# Replacements in a minibinder against a DUF222 domain-containing protein

The target was a DUF222 domain-containing protein from Micrococcales, possibly a single domain of it.

Target sequence: MIAIDSVDTLQDLLSDTETDDRRLVLGYLEAKHQLARAFEVFAAEKYADASKLAEVKGLLENAMRETFTTVPTKYLRVKGFGKPHEAILAYLVQRVRLDVSADELRMLTGDAVHTERRTRDLRDLGFRLEAREESGQQVYVLHDEIPNIVSGAALLVARNVRSDKSLTPEQRDALLLGAGLASSAADME

Starting binder sequence: MTEDEKFEELQSTFDKMLDIVLKNFPTSKKFEENVAEYYDLKAQGASQDELLSIMLKAVYNMPN

Here is the predicted structure of the unmutated complex.
Amino acid sequence: MIAIDSVDTLQDLLSDTETDDRRLVLGYLEAKHQLARAFEVFAAEKYADASKLAEVKGLLENAMRETFTTVPTKYLRVKGFGKPHEAILAYLVQRVRLDVSADELRMLTGDAVHTERRTRDLRDLGFRLEAREESGQQVYVLHDEIPNIVSGAALLVARNVRSDKSLTPEQRDALLLGAGLASSAADME
Amino acid sequence: MTEDEKFEELQSTFDKMLDIVLKNFPTSKKFEENVAEYYDLKAQGASQDELLSIMLKAVYNMPN
């Protein structure tokens, strides 16, 4: 583990009275970086059977095909989910009904910028993933490891049809109506 | 290495870095709260999952 060497180097720099501030700062930043990477690698490996997202995608696509027999197969797909979603879901599944901070998820994925978006994306699959603020920090709770497949399948098919710019509004509405999906009334929970 | 052996190595490295940071760098209130919770959970014999959670938060909040 590279982090061991980086932390030992930092310790050596601190013990050397001739170390200047620049070397110390660079040594510290390298040690912090390698330690963060070590946590990411460990977590990815510990939750490597992140096949949960692949399983859910399969269940959703099967439900789409069984339910929406009049909809072209190009719309019966789960799209836009990658490695960050896999890592977050695998982590949350091990912590069902427990509070998980945004800070944890940021460390897990190596970048804070899209954590809220990725948790919203997981919710769109039908997961009961709550977001709330606690003491000035964002907290997430996965209430059930099993998503609502029927709800997620319907939502994603409707989204795929609505996002197809090659369809006229009339074609889009006809597909949605024929599939038993509401034409684009605002999503009011 | 087994998962437990990897965790022990990771935790040992984290503990070394934690000691270095606390002794040599200015720290935030948020980081100090993470550290206090970490020591409390460690003393209670908390699970690997609980310890991992608090260690991730602490690393995120280390000085920039």

All structures and outcomes here were computed, and none was measured in an experiment.

## K30L

After K30L, the predicted affinity for the target was about the same as that of the starting design. Lys30, in the binder's second helix, had formed a salt bridge with target Asp103. Leucine, which has no charge, lost that pairing and only grazed target Gln137. The salt bridge apparently contributed little, and the replacement was not kept.

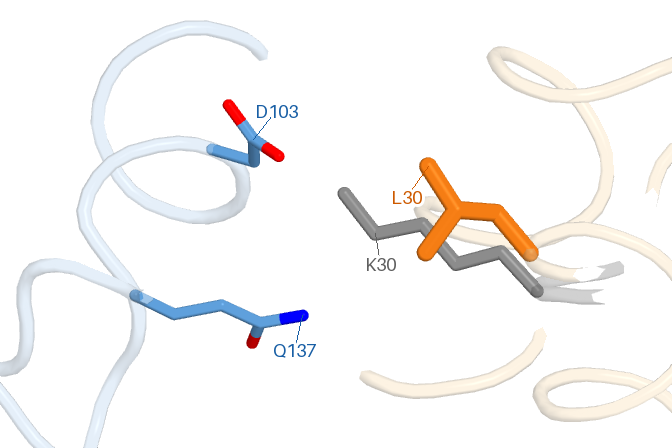
K30L beside target Asp103 and Gln137, with the old side chain in gray, the new one in orange and target residues in blue. The close-ups each come from a single predicted structure, whose polar contacts are dashed; the discussion ignores those that don't recur across predictions.

## I20L

The binder with I20L was a comparable hit to the starting design in the prediction. Ile20, in the first helix, had rested against target Leu10, Gln11 and Leu14, and leucine met the same residues. Nearby, binder Lys16 reached target Gln11 and binder Phe25 reached target Leu14. This largely nonpolar patch seemed to accept either isomer, so Ile20 stayed.

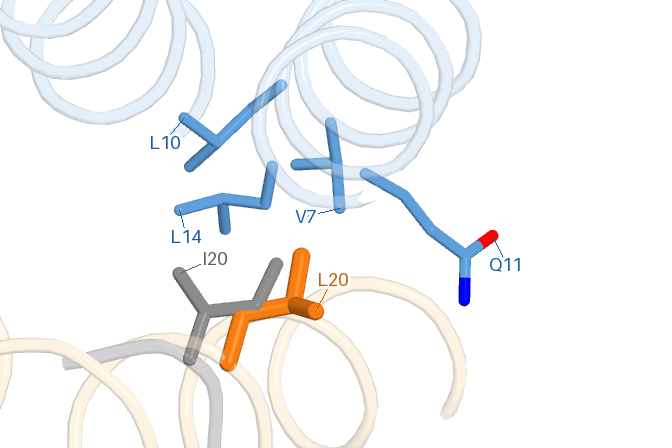
I20L with target Val7, Leu10, Gln11 and Leu14.

## I20L + L52M

With I20L + L52M, predicted binding stayed put. Leu20 and its neighbors behaved as they had with I20L alone. In the third helix, Leu52 had lain against target Phe39, Phe42 and Tyr47. Methionine kept Phe42 and exchanged the other rings for Ala43. A flexible hydrophobic side chain could apparently substitute here, but without advantage, and neither replacement was retained.

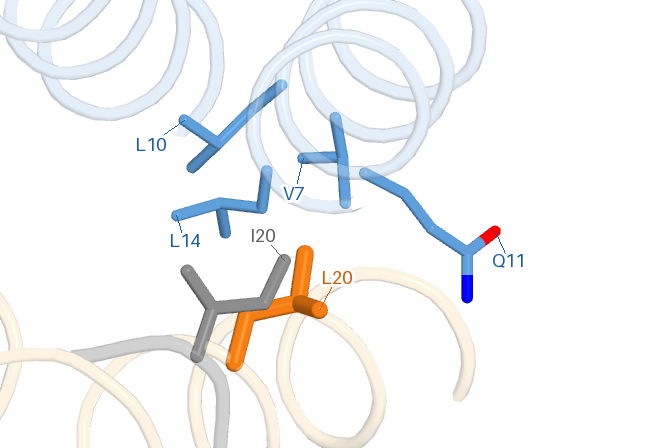
I20L, from the I20L + L52M variant, with target Val7, Leu10, Gln11 and Leu14.

## K6E

As a variant of the starting design, K6E was predicted to be an equally effective binder. Lys6, in the first helix, had leaned on target Phe42 and paired with target Glu45. Glutamate kept the ring contact but put a negative charge near Glu45, while binder Ser53 gained a hydrogen bond to target Tyr91. Tolerance of a charge reversal suggested that the original salt bridge mattered little. Lys6 remained.

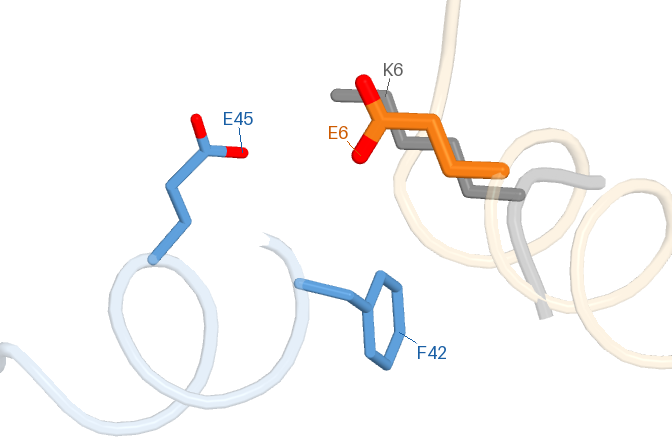
K6E with target Phe42 and Glu45.

## F25W

After F25W, the modelled affinity was essentially unchanged. Phe25, in the loop following the binder's first helix, had touched target Tyr28. The larger tryptophan ring kept that contact and extended to target Leu14 and Leu24. There was evidently room for it, but the wider coverage brought no clear benefit and it was not adopted.

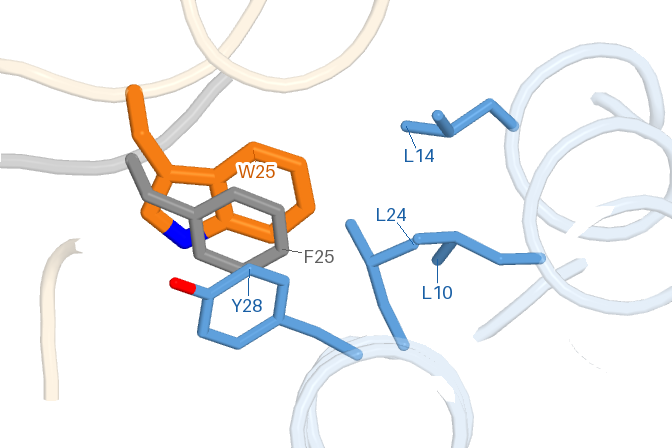
F25W with target Leu10, Leu14, Leu24 and Tyr28.

## F14E

The binder carrying F14E was computed to be on a par with the starting design. Phe14, in the first helix, had packed against target Phe39, and glutamate still did so. A carboxylate is a poor partner for a nonpolar ring, but the carbon portion of the side chain may have supplied enough contact. The starting design remained the best design so far.

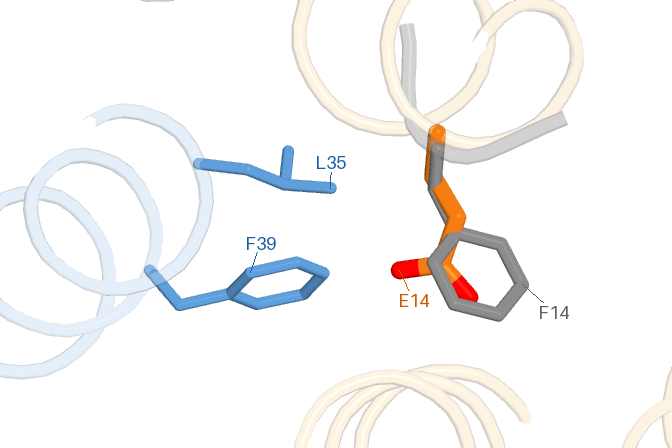
F14E with target Leu35 and Phe39.

## L56D

For L56D, predicted binding held steady. Leu56, in the third helix, had contacted target Phe39 and Met107. Aspartate lost Phe39, kept Met107 and formed a salt bridge with target Arg106, while binder Leu52 picked up target Ala43 and Met107. The new charge pair and the neighbor's added packing may have offset the loss of the leucine. The replacement was not carried forward.

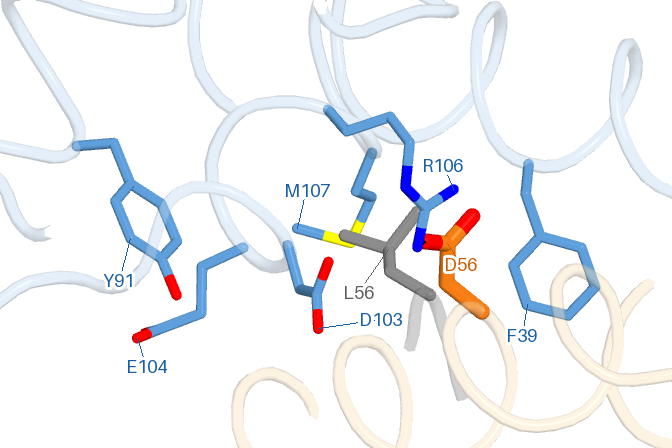
L56D with target Phe39, Tyr91, Asp103, Glu104, Arg106 and Met107.

## T13Y + K30R

Relative to the starting design, T13Y + K30R was predicted to be a stronger binder. Thr13, in the first helix, had sat among target Met1, Ala3, Ile4, Val7 and Leu35. Tyrosine lay along Ile4, Val7 and Asp8 and hydrogen-bonded to Asp8, a natural fit for a ring with a polar tip. Arg30 gave up the lysine's salt bridge with target Asp103 and rested against target Gln137.

Binder Glu9 lost contact with target Ile4, and binder Asp49 lost its hydrogen bond to target Tyr47. Because the replacements came together, neither could be given the credit. Both entered the best design so far.

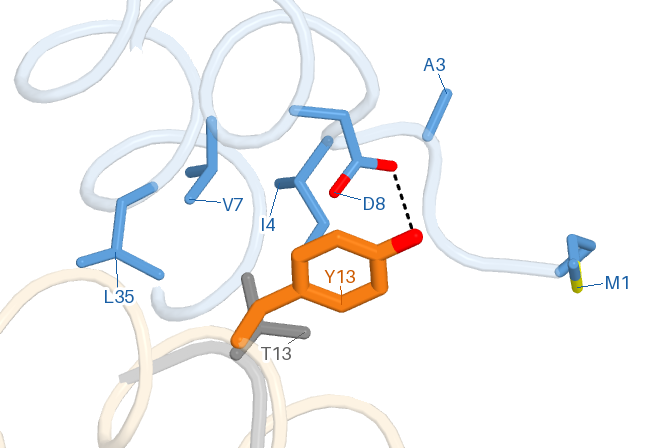
T13Y with target Met1, Ala3, Ile4, Val7, Asp8 and Leu35.

## M62L

After M62L, the predicted affinity was higher than that of the best design so far. Met62, in the binder's C-terminal loop, had packed against target Lys32 and made a backbone hydrogen bond to it. Leucine kept only the packing, and binder Asp49 regained its hydrogen bond to target Tyr47. These small shifts did not clearly explain the gain. Leu62 was carried forward.

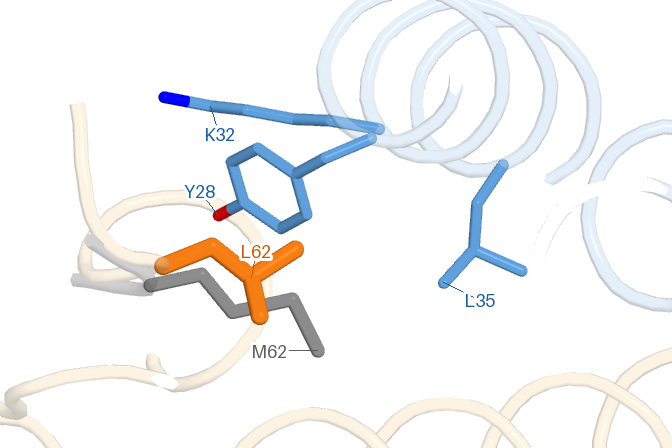
M62L with target Tyr28, Lys32 and Leu35.

## E3R + L62K

The binder with E3R + L62K was a far weaker predicted hit than the best design so far. Glu3, at the start of the first helix, had packed against target Phe42 and Lys46 and formed a salt bridge with Lys46. Arginine kept the packing but paired with the target's Asp49 instead. Lys62 only brushed target Tyr28 and Lys32, where leucine had sat against Lys32.

Binder Lys16 and Val21 gained contacts with target Gln11 and Tyr28, respectively. However, the binder lost the Tyr13 hydrogen bond to target Asp8, the Arg30 contact with target Gln137 and the salt bridge from its own Asp49 to target Arg95. Each replacement put a positive charge near a target lysine, so repulsion was a plausible cause, though their shares could not be separated. Both were discarded.

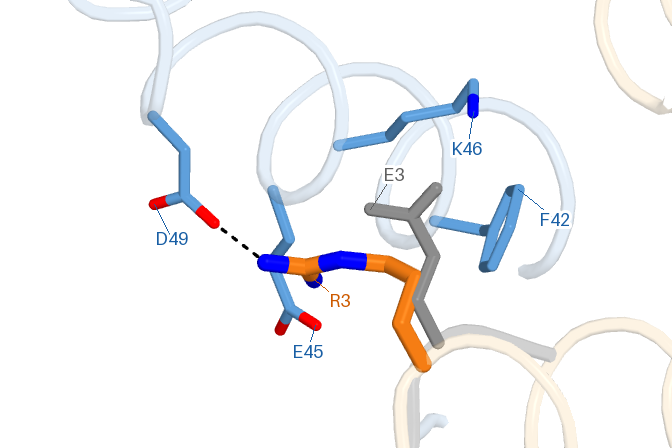
E3R with target Phe42, Glu45, Lys46 and Asp49.

## Y13K + L62M

With Y13K + L62M, predicted binding went down. Lys13 kept the tyrosine's contact with target Ile4, lost Val7, and turned the hydrogen bond with Asp8 into a salt bridge. Met62 restored the backbone hydrogen bond to target Lys32 and still packed against it. Since L62M undid an earlier gain, it may have accounted for the decline without lysine being at fault. Tyr13 and Leu62 stayed.

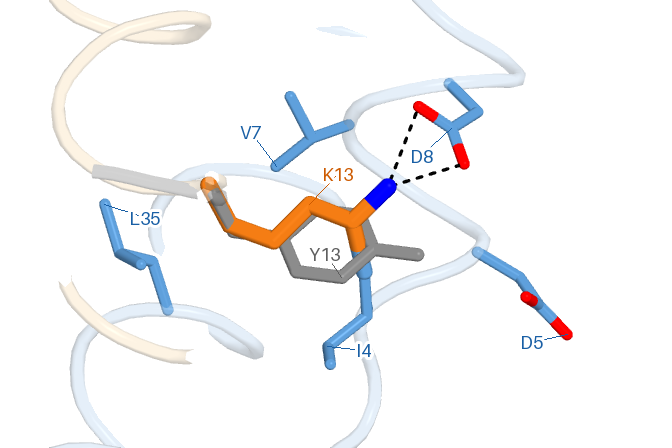
Y13K with target Ile4, Asp5, Val7, Asp8 and Leu35.

## F7V

As a variant of the best design so far, F7V was expected to bind about equally well. Phe7, in the first helix, had touched target Phe42, and the smaller valine still reached it, so a ring seemed unnecessary here. Binder Asn61 gained a hydrogen bond to target Asp103, while binder Asp49 lost its hydrogen bond to target Tyr47 and its salt bridge with target Arg95. Phe7 was retained.

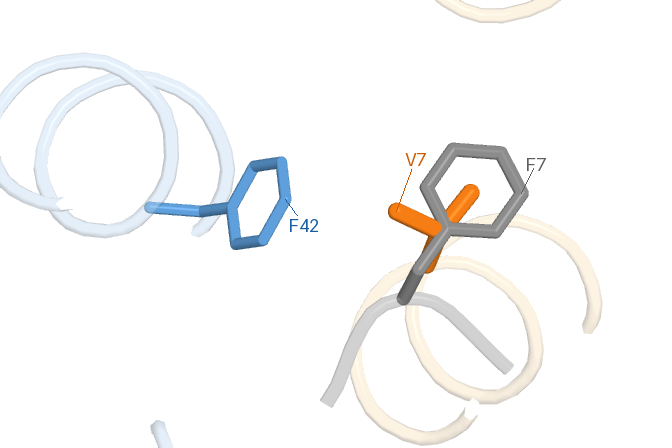
F7V with target Phe42.

## Y60D

After Y60D, the computed affinity was lower. Tyr60, late in the third helix, had lain across target Asp103, Arg106 and Met107. Aspartate still touched Asp103 and Met107 and formed a salt bridge with Arg106, but it brought its negative charge close to Asp103. Binder Asn61 gained a hydrogen bond to target Asp103, and binder Asp49 lost one to target Tyr47. Repulsion and the loss of the ring's broad surface probably outweighed the new pairing, and Tyr60 stayed.

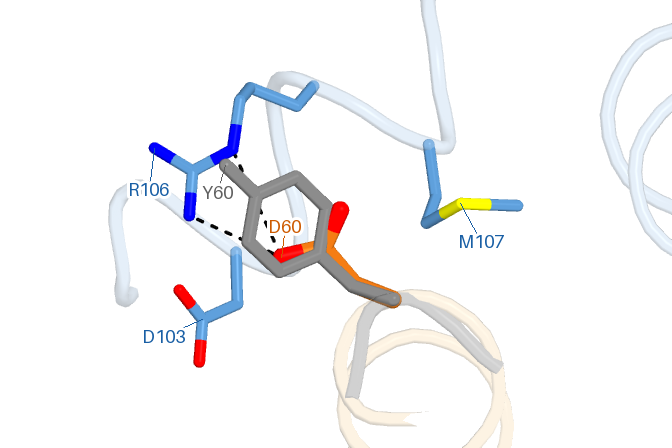
Y60D with target Asp103, Arg106 and Met107.

## L62Q

The binder with L62Q was modelled as a comparable hit to the best design so far. Glutamine packed against target Lys32 as leucine had. Binder Asn61 gained a hydrogen bond to target Asp103, and binder Asp49 lost its salt bridge with target Arg95. A neutral polar side chain was thus tolerated, which argued against hydrophobicity as the reason for leucine's advantage over methionine. Leu62 remained.

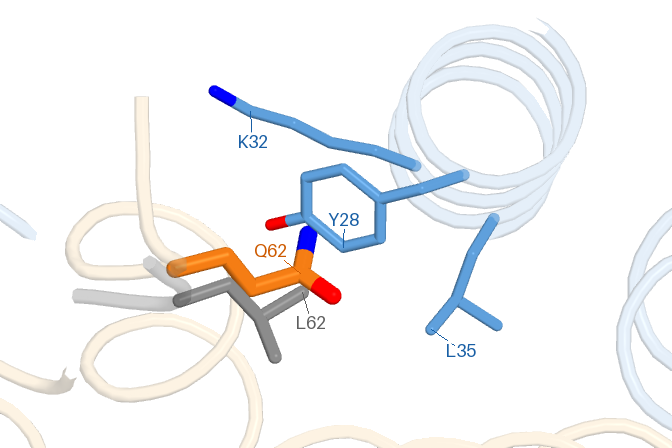
L62Q with target Tyr28, Lys32 and Leu35.

## Y13N

For Y13N, predicted binding stayed about level. Asparagine kept the contact with target Ile4 but lost the tyrosine's packing against Val7 and its hydrogen bond to Asp8. Neither the ring nor that bond appeared essential, which cautioned against attributing the T13Y + K30R gain to them. Tyr13 was kept.

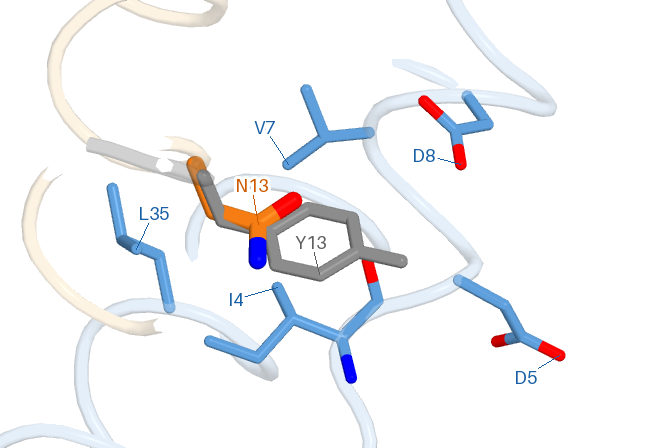
Y13N with target Ile4, Asp5, Val7, Asp8 and Leu35.

## N64D

Compared with the best design so far, N64D was predicted to be an equally effective binder. Asn64, the binder's last residue, had hydrogen-bonded to target Lys32. Aspartate bonded to Lys32 through the backbone and formed no salt bridge, perhaps because a chain end is too mobile to hold one. The replacement was not adopted.

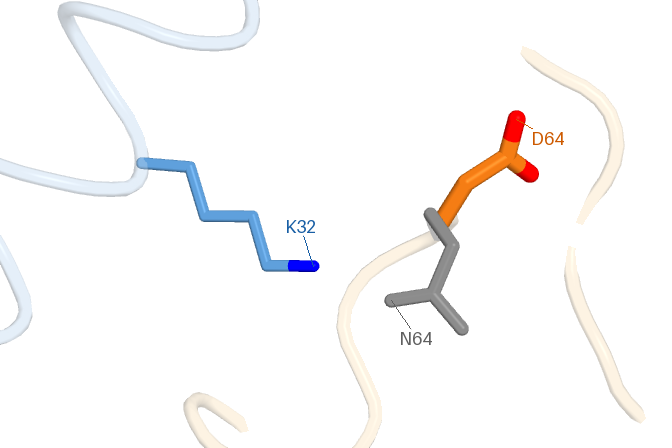
N64D with target Lys32.

## V59M

After V59M, the predicted affinity rose. Val59, in the third helix, had contacted target Ala36, Phe39 and Met107. Methionine kept these and also reached Leu35, so its longer, flexible side chain probably filled this hydrophobic site more completely. Binder Asn61 gained a hydrogen bond to target Asp103, whereas binder Asp49 lost its salt bridge with target Arg95 and binder Leu52 lost contact with target Lys46. Met59 joined the best design so far.

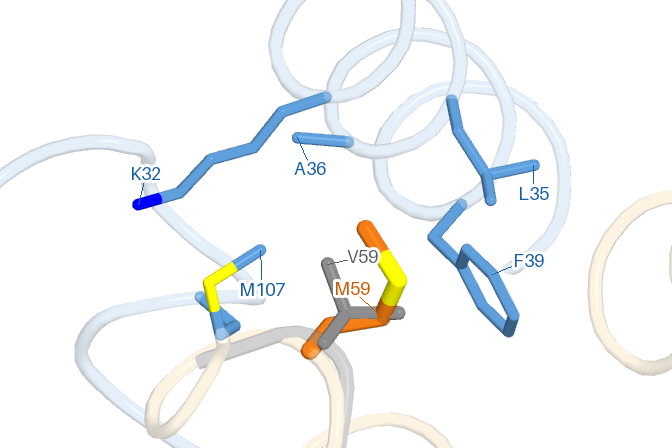
V59M with target Lys32, Leu35, Ala36, Phe39 and Met107.

## S53M + Y60W

The binder with S53M + Y60W was a much weaker hit in the prediction. Ser53, in the third helix, had hydrogen-bonded to target Glu104, whereas methionine only packed against Glu104 and Tyr91. Trp60 kept target Met107 but lost the tyrosine's contacts with Asp103 and Arg106.

Binder Asp49 regained its salt bridge with target Arg95 but lost its backbone hydrogen bond there. Binder Lys57 reached target Met107, while binder Lys16 and Arg30 lost touch with target Val7 and Gln137, respectively. The added bulk may have unsettled the third helix, although neither replacement was tested alone. Both were dropped.

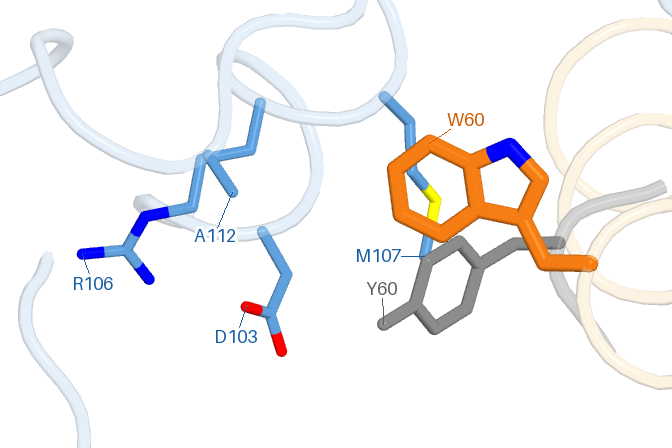
Y60W with target Asp103, Arg106, Met107 and Ala112.

## The final design

The overall best design carried T13Y + K30R + V59M + M62L. It was predicted to bind far more strongly than the starting design, and its interface was modelled with confidence.

Final binder sequence: MTEDEKFEELQSYFDKMLDIVLKNFPTSKRFEENVAEYYDLKAQGASQDELLSIMLKAMYNLPN

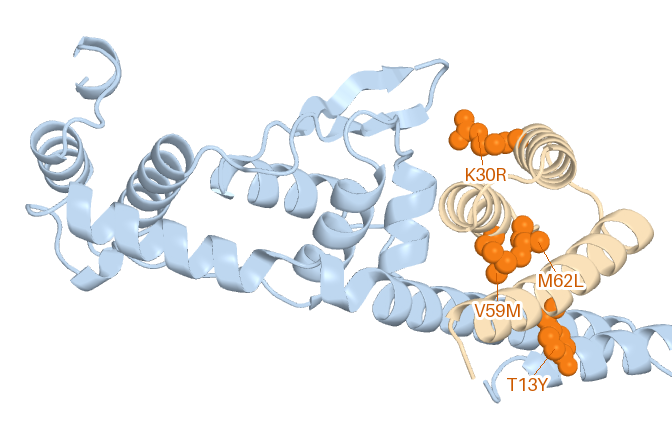
The final complex, with the target in pale blue, the binder in pale orange and the side chains that differ from the start as orange spheres.

## What the predictions favored for this target

The predictions favored nonpolar coverage of target Leu35, Ala36, Phe39, Phe42 and Met107, supplied chiefly by binder Leu10, Met17, Leu52, Met55, Leu56 and Met59. The clearest preference was for methionine over valine at position 59, while Leu10, Met17 and Met55 were never varied. Binder Ile20 and Phe25 extended the coverage to target Leu10, Leu14 and Tyr28.

Binder position 60 did best with tyrosine spanning target Asp103, Arg106 and Met107. Position 62, beside target Lys32, did well with leucine or glutamine. Tyr13 and Arg30 were favored as a pair, although asparagine served about as well at 13. Around this core, binder Glu3 and Asp49 paired with target Lys46, and binder Ser53 and Lys57 made polar contacts with target Glu104. Binder positions 6, 7, 14, 20, 25, 52, 56 and 64 tolerated the replacements tried.

The predictions argued against aspartate at binder position 60, positive charges at 3 and 62 together, and bulkier side chains at 53 and 60 together. A new salt bridge or a wider contact surface was not, by itself, a reliable route to stronger predicted binding.